# Fitting a nanobody to a phosphatase-like domain

How can a binder grip a surface that mixes greasy side chains, exposed backbone and charges of both signs? That is the problem posed by this site on the phosphatase-like domain of a beta-lactamase hydrolase-like protein from Cyanobacteriota. All structures and binding outcomes here are computed, and experiments might disagree.

Target sequence: MFKNITENLAVGSITDVETLTEIQEKGYKTLIDLCPLAEGNKLDEATMKNLGFDYVSIPVSMQTLNQQTLNSFITAVKESSQPIYTRCASGLRASVFTLITLAMQEHWTEEKYQREFNTLGLQHKPNCPLADFAHTCLTE

Starting nanobody: EVQLVESGGGQVETGGSLRLSCQASGSVSSIEAIAWFRQRPGKEREFVATIRISDGKTTYGSSVKGRFTISRDNAKSTVYLQMNSLKPEDTAVYYCYAVGEFSESWGQGTQVTVSS

Backbone model:
């Protein structure tokens, strides 16, 4: 999965070096990886740097799905070289975190957030912790 | 729910070996990876190794790479941690950890003590 959210922010689930090389050649400067080590889906930092990315790891798991981790992500989006590609195993964490960041910056309603989420072709499972987290973040 | 039972901990001399076992039971089909973490005295819990269930891909923490091997026996729903060339700094409580995208389970831990 590779989806542009804005001209400077993309999200997805790409893991193979060949496709990541193509993303880098399109001009993407920063790769934000949301996969924790324990999940087995984290990319190798040295490999990503050798491809030409600035590599940023912000692990998102049941242990770290909280405001502090979101704040780290918002800071990384603000301070990293653009365009930014944010990835996880399915693209769901990457999409939710990127959309929350935009919703906070641009003062979206929860309805607008949900419309943007729906355009990505992703779905939350019943009782999804990510859906609950997004709702909490957007109703503060 | 997933239940995890660790075994194989104990005391060993520097340079020795131990094999830890983690047996998973319950809703095991939801597990994407099984990992080992450890908590050394006075330290936070740290990542040791993981094995991805779908294809057996392994990943190791830098402090244990080359000395520890994670493996699994699908027939017994068991994951192993073979620990070789043990050092006093490997002394810790070792925890088994099962993870899916938004699910997790911890074992109770097993003590490993490496004497000088």
């Amino acid at each position: 999965m590779f989806k542009n959210i804005t001209e400077n922010l993309a999200v997805g689930s790409i893991t193979d070096v060949e496709t990541l090389t193509e993303i880098q050649e399109k001009g993407y400067k920063t790769l934000i990886d949301l996969c924790p080590l324990a999940e087995g889906n984290k990319l190798d930092e040295a490999t990503m740097k050798n491809l030409g990315f600035d590599y940023v790891s912000i692990p998102v798991s049941m242990q770290t799905l909280n405001q502090q981790t979101l704040n780290s992500f918002i800071t990384a989006v603000k301070e990293s070289s653009q365009p930014i590609y944010t990835r996880c195993a399915s693209g769901l964490r990457a999409s939710v975190f990127t959309l929350i960041t935009l919703a906070m910056q641009e003062h979206w309603t929860e309805e607008k957030y949900q419309r943007e989420f729906n355009t990505l072709g992703l779905q939350h499972k019943p009782n999804c912790p990510l859906a609950d987290f997004a709702h909490t973040c957007l109703t503060e | 729910e997933v239940q995890l039972v660790e075994s194989g901990g104990g005391q060993v001399e520097t340079g020795g070996s131990l094999r830890l076992s983690c047996q998973a039971s319950g809703s095991v089909s939801s597990i994407e990876a099984i990992a080992w973490f450890r908590q050394r005295p006075g330290k936070e819990r740290e990542f040791v190794a993981t094995i991805r269930i779908s294809d057996g891909k392994t990943t190791y923490g830098s402090s244990v790479k080359g000395r520890f091997t994670i493996s699994r026996d699908n027939a017994k729903s068991t994951v192993y941690l073979q620990m070789n060339s043990l050092k006093p700094e490997d002394t810790a409580v070792y925890y088994c950890y099962a993870v899916g995208e938004f699910s997790e389970s911890w074992g109770q831990g097993t003590q490993v003590t490496v004497s000088s």

Residues are numbered sequentially along each chain, not by an antibody scheme. Every swap is in the binder, and each mutant is built on and compared with the reference, the best design so far.

## 1. R52Y + F102L

Binder R52, in CDR2, hydrogen-bonds to target N41 and the G40 backbone. F102, in CDR3, rests against target R93, P129 and L130. Is this mutant predicted to be better, worse or tied?

Far worse. It has no reliable placement on the target. Tyrosine may be unable to reproduce arginine's bonds, but either swap could be responsible.

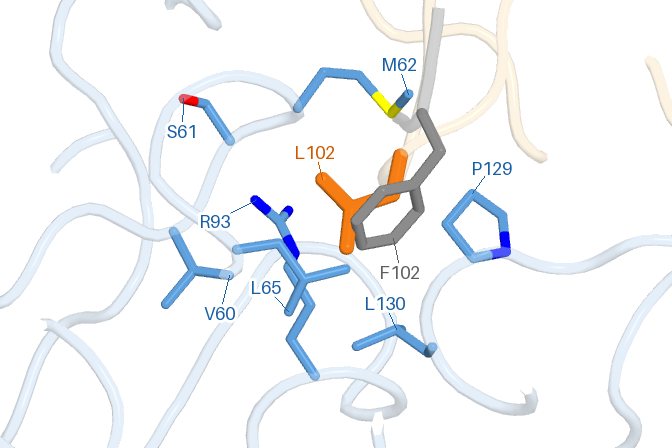
F102L beside target R93, P129 and L130, with the old side chain gray, the new one orange and target residues blue. Dashes in these pictures mark polar contacts in a single prediction; only those that persist from model to model count as bonds in the text.

## 2. Y97V + E101R + S103K

In CDR3, Y97 touches target A38, E101 hydrogen-bonds to target S90, and S103 grazes target M62. Do these swaps improve predicted binding, or are they a liability?

They are a large liability. V97 and K103 make no lasting contact, and binder E104 loses M62, although V99 and F102 gain contacts. R101 lies against target R93, so repulsion between positive charges probably contributes.

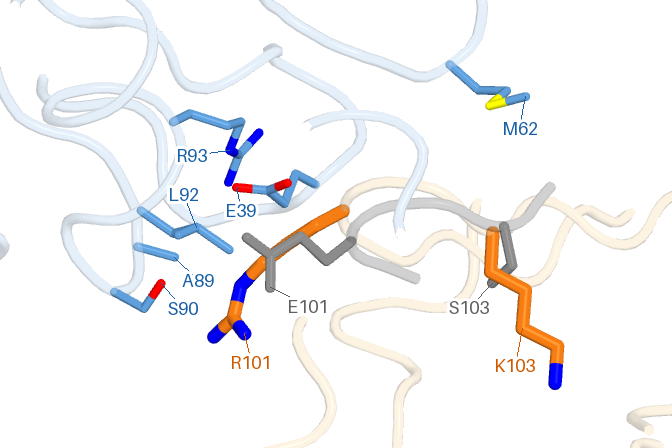
E101R and S103K with target M62, S90 and R93.

## 3. A33D + E101F + S103P

A33, in CDR1, sits against target E39, while E101 bonds to S90 and S103 brushes M62. Would you expect these swaps to help or spoil binding?

They are predicted to spoil it badly, leaving no dependable pose. Aspartate could repel E39, phenylalanine cannot keep the S90 bond, and proline restricts the backbone. Their effects cannot be separated.

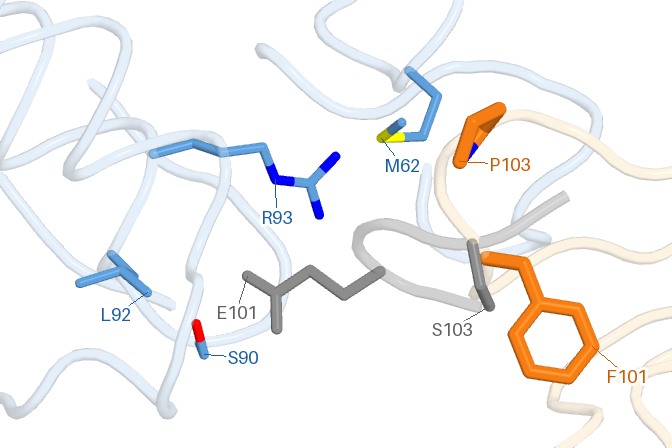
S103P and E101F, laid onto the earlier pose, with target M62, S90 and R93.

## 4. T50V + E101A + S103P

T50, in CDR2, touches target A38 and hydrogen-bonds to its backbone. E101 and S103 meet target S90 and M62. How does this mutant rank in the prediction?

Far worse, with no trustworthy binding arrangement. Valine has threonine's shape without its hydroxyl, and alanine lacks glutamate's carboxylate. Lost hydrogen bonds are a plausible cause, as is the proline.

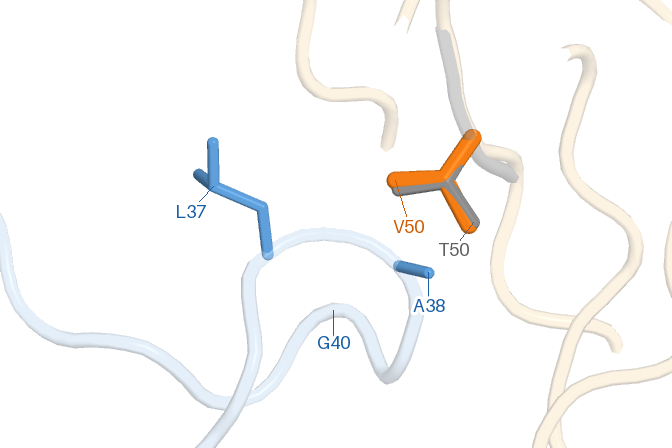
T50V, laid onto the earlier pose, with target L37, A38 and G40.

## 5. Y97S + S103P

Y97 lies against target A38, and S103 only skims target M62. Is this pair a modelled asset or a liability?

A severe liability, and the complex is again uncertain. Every mutant containing S103P has fared badly, which suggests that proline distorts CDR3 here, though it never appears alone.

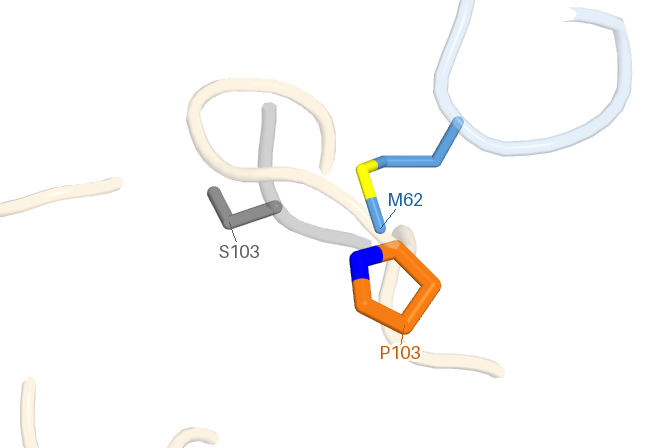
S103P, laid onto the earlier pose, with target M62.

## 6. A35P + F102W

A35, in CDR1, touches target A38, and F102 covers target R93, P129 and L130. Would these swaps tend to strengthen or weaken predicted binding?

They weaken it greatly. P35 keeps A38, and W102 adds target V60, S61, M62 and L65. However, Y97 loses A38 and E101 loses its S90 bond. The larger ring may displace its neighbours, or proline may strain the fold.

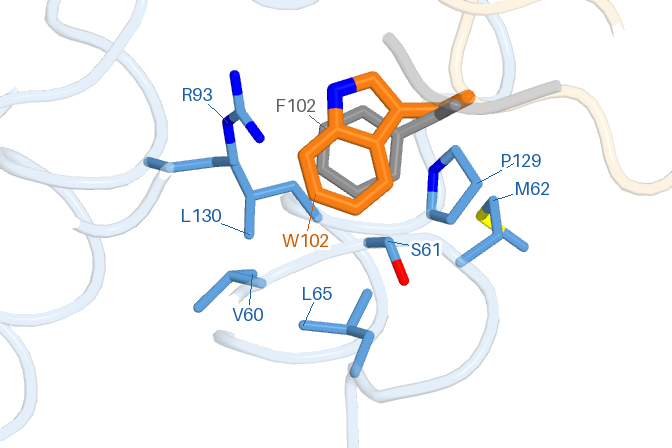
F102W among target V60, S61, M62, L65, R93, P129 and L130.

## 7. E32I + E101N

E32, in CDR1, has no persistent contact, while E101 bonds to target S90. Is the computed result better, worse or a tie?

About a tie, so the reference stays. I32 grazes target E39 and N41, N101 grazes target K125, and E104 leaves M62. The S90 bond seems dispensable in this setting, unless I32 compensates.

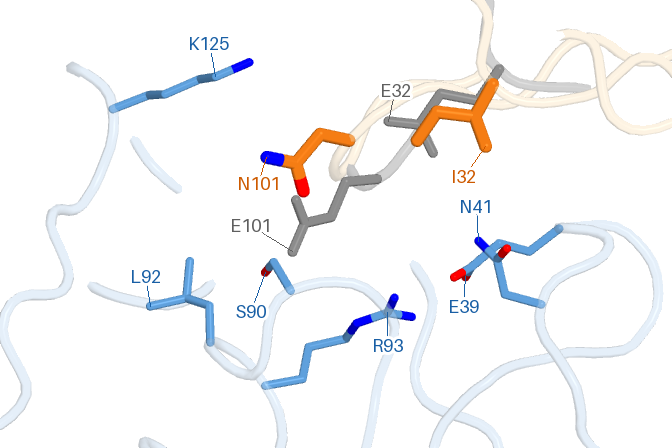
E101N and E32I with target E39, N41, S90 and K125.

## 8. R52V + V99P + F102R

R52 bonds to target G40 and N41, V99 in CDR3 brushes target A38 and E39, and F102 lies on target R93, P129 and L130. Do these swaps help or hinder predicted binding?

They help, and this mutant becomes the reference. V52 fits against G40 and P99 against E39. R102 touches target K125 despite their like charges. E101 now lies against R93, with which it forms a salt bridge. Proline may hold CDR3 in a useful shape, but no swap can be credited alone.

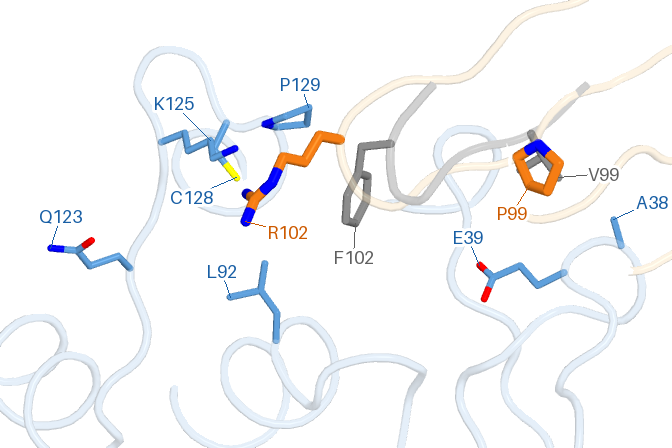
F102R and V99P with target A38, E39, K125 and P129.

## 9. A33R + E101V

A33 touches target E39, and E101 engages target S90 and R93. What would you expect these swaps to do to binding?

The predicted effect is about neutral, and the reference stays. The nanobody adopts a different pose, with R33 at target T119 and L120, and V101 at target L102, E106 and W108. The tie therefore says little about what the original site tolerates.

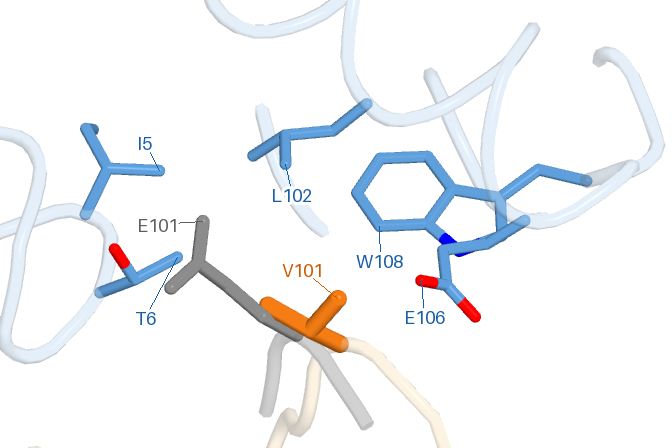
E101V, with the old binder laid onto the new pose, near target L102, E106 and W108.

## 10. A33T + T50V

A33 rests on target E39, and T50 bonds to the target A38 backbone. Where does the prediction put this mutant?

Far below the reference. T33 keeps E39, V50 touches A38 and G40, and R102 gains a bond to the target P126 backbone. The A38 hydrogen bond is gone, suggesting that nonpolar contact cannot replace it, although T33 may share the blame.

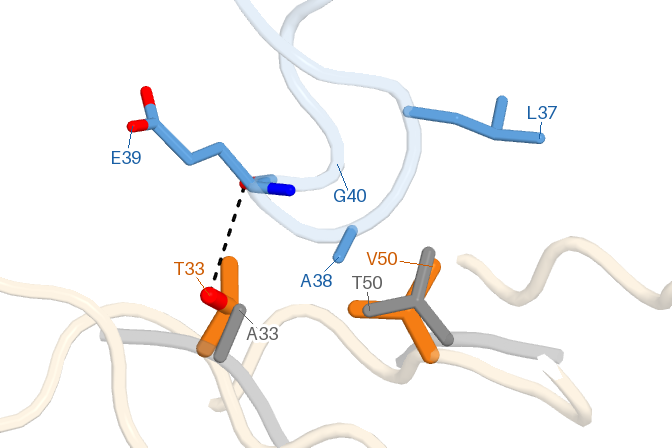
T50V and A33T with target L37, A38, E39 and G40.

## 11. V52T + E101R + E104D

V52 touches target G40, E101 engages target S90 and R93, and E104 in CDR3 lies against target M62. Are these swaps a predicted gain or a liability?

A liability. The pose changes: T52 bonds to target K3, R101 forms a salt bridge with target E7, and D104 has no stable partner. Reversing the charge facing R93 may disfavor the original pose.

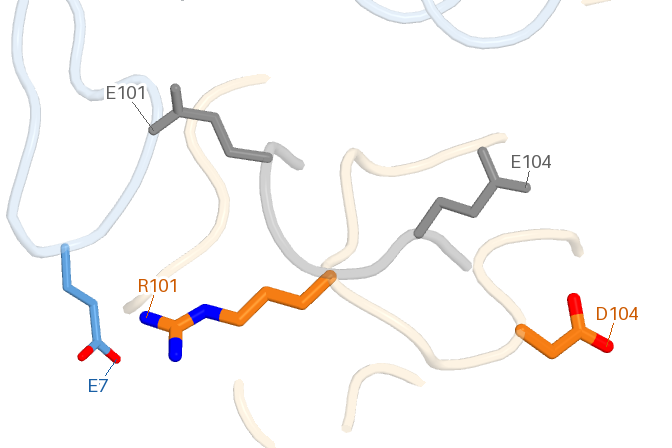
E101R and E104D, with the old binder laid onto the new pose, and target E7.

## 12. Y97R + S103T + E104R

Y97 touches target A38 and, in this reference, hydrogen-bonds to target Q63. S103 grazes target M62, and E104 rests against it. Would these swaps tend to improve or spoil modelled binding?

They spoil it severely, and no convincing pose emerges. Two long, positive side chains may fit poorly here, but there are no contacts to confirm this.

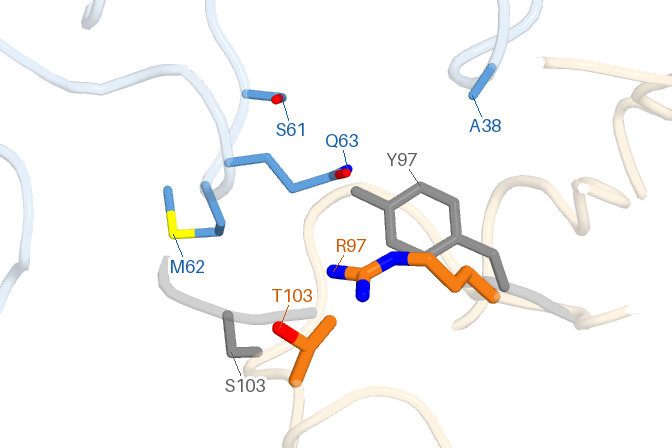
Y97R and S103T, laid onto the earlier pose, with target A38, M62 and Q63.

## 13. Y97M + E104M

Y97 meets target A38 and Q63, and E104 meets target M62. Is this mutant predicted to be better, worse or tied?

Far worse, with its placement unresolved. Methionine is a poor hydrogen-bonding partner, so this edge of the interface may need polar groups at one or both positions.

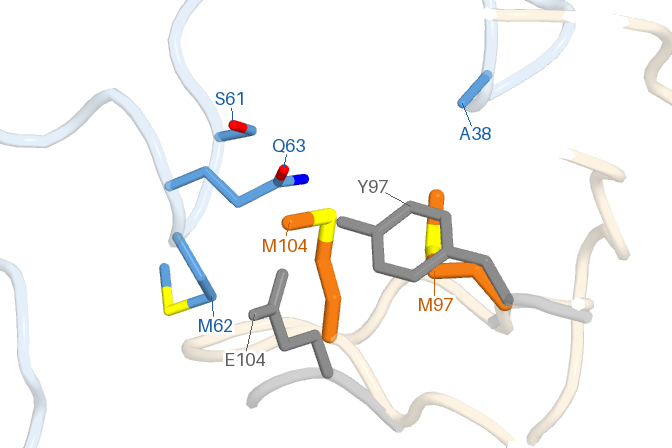
E104M and Y97M, laid onto the earlier pose, with target A38, M62 and Q63.

## 14. Y97Q + R102S

Y97 contacts target A38 and Q63, and R102 sits against the positively charged target K125. Does this pair raise or lower predicted binding?

It raises it, giving a new reference. Q97 only brushes A38, and S102 lightly touches target M62, K125, C128 and P129. Meanwhile P99 gains A38, and E101 gains target A89 and a bond to the S90 backbone. Less bulk and less repulsion from K125 may let CDR3 settle closer.

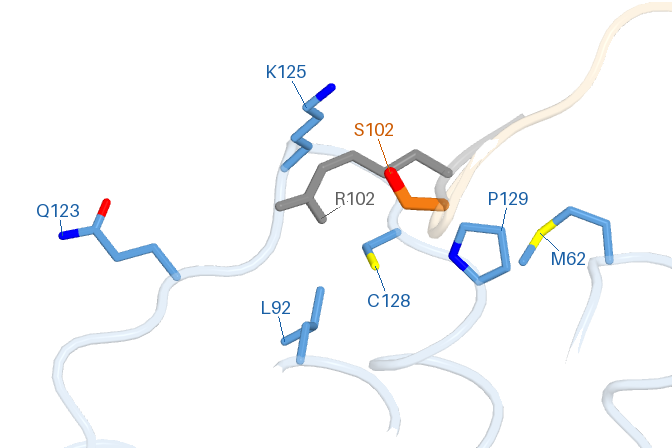
R102S with target M62, K125, C128 and P129.

## 15. T50A + V52K

T50 bonds to the target A38 backbone, and V52 rests on target G40. Would you expect these swaps to help or harm binding?

They are predicted to harm it. A50 touches A38 without the hydrogen bond, K52 merely skims G40 and N41, and binder K57 loses its bond to the G40 backbone. Losing these backbone bonds probably loosens CDR2.

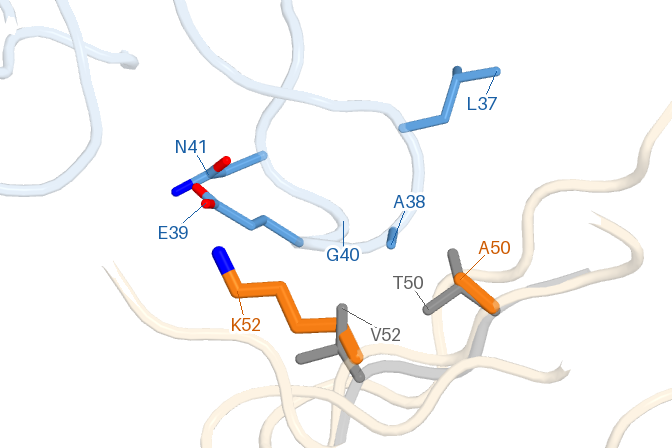
T50A and V52K with target A38, G40 and N41.

## What the target wants

The best design is mutant 14, carrying R52V + Y97Q + V99P + F102S relative to the start. It is predicted to bind far better than the starting nanobody, with a confidently modelled interface.

Final sequence: EVQLVESGGGQVETGGSLRLSCQASGSVSSIEAIAWFRQRPGKEREFVATIVISDGKTTYGSSVKGRFTISRDNAKSTVYLQMNSLKPEDTAVYYCQAPGESSESWGQGTQVTVSS

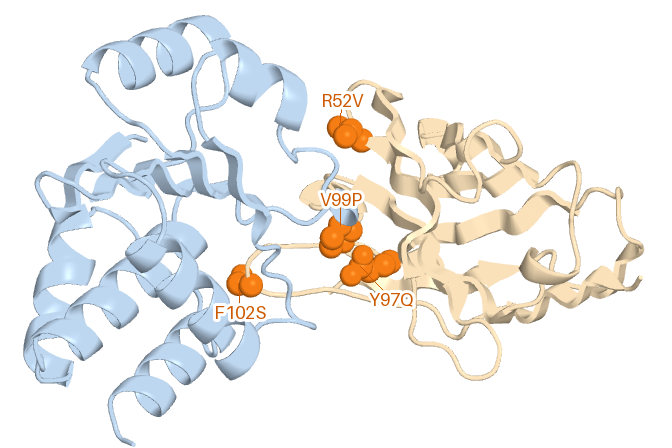
The final complex, target pale blue and binder pale orange, with side chains that differ from the start as orange spheres.

Because the swaps always come in groups, preferences at single positions are inferences. The predictions favor a close, mostly nonpolar fit around target L37 to G40, supplied by binder A33, A35, F37, F47, V52 and P99. They also favor hydrogen bonds to that stretch's backbone, from the T50 hydroxyl and from K57.

Elsewhere, they favor glutamate at binder 101, facing target S90 and R93, although asparagine ties in an earlier design. Binder E104 meets target M62 and Q63, with framework W106 also against Q63. Glutamine at 97 and a small, uncharged serine at 102 work well together.

The changes to avoid, on these predictions, are removing the hydroxyl at 50, placing arginine at 101, putting proline at 103 and replacing E104. Extra contact from a bulky side chain is no guarantee of a gain when its neighbours lose their hold.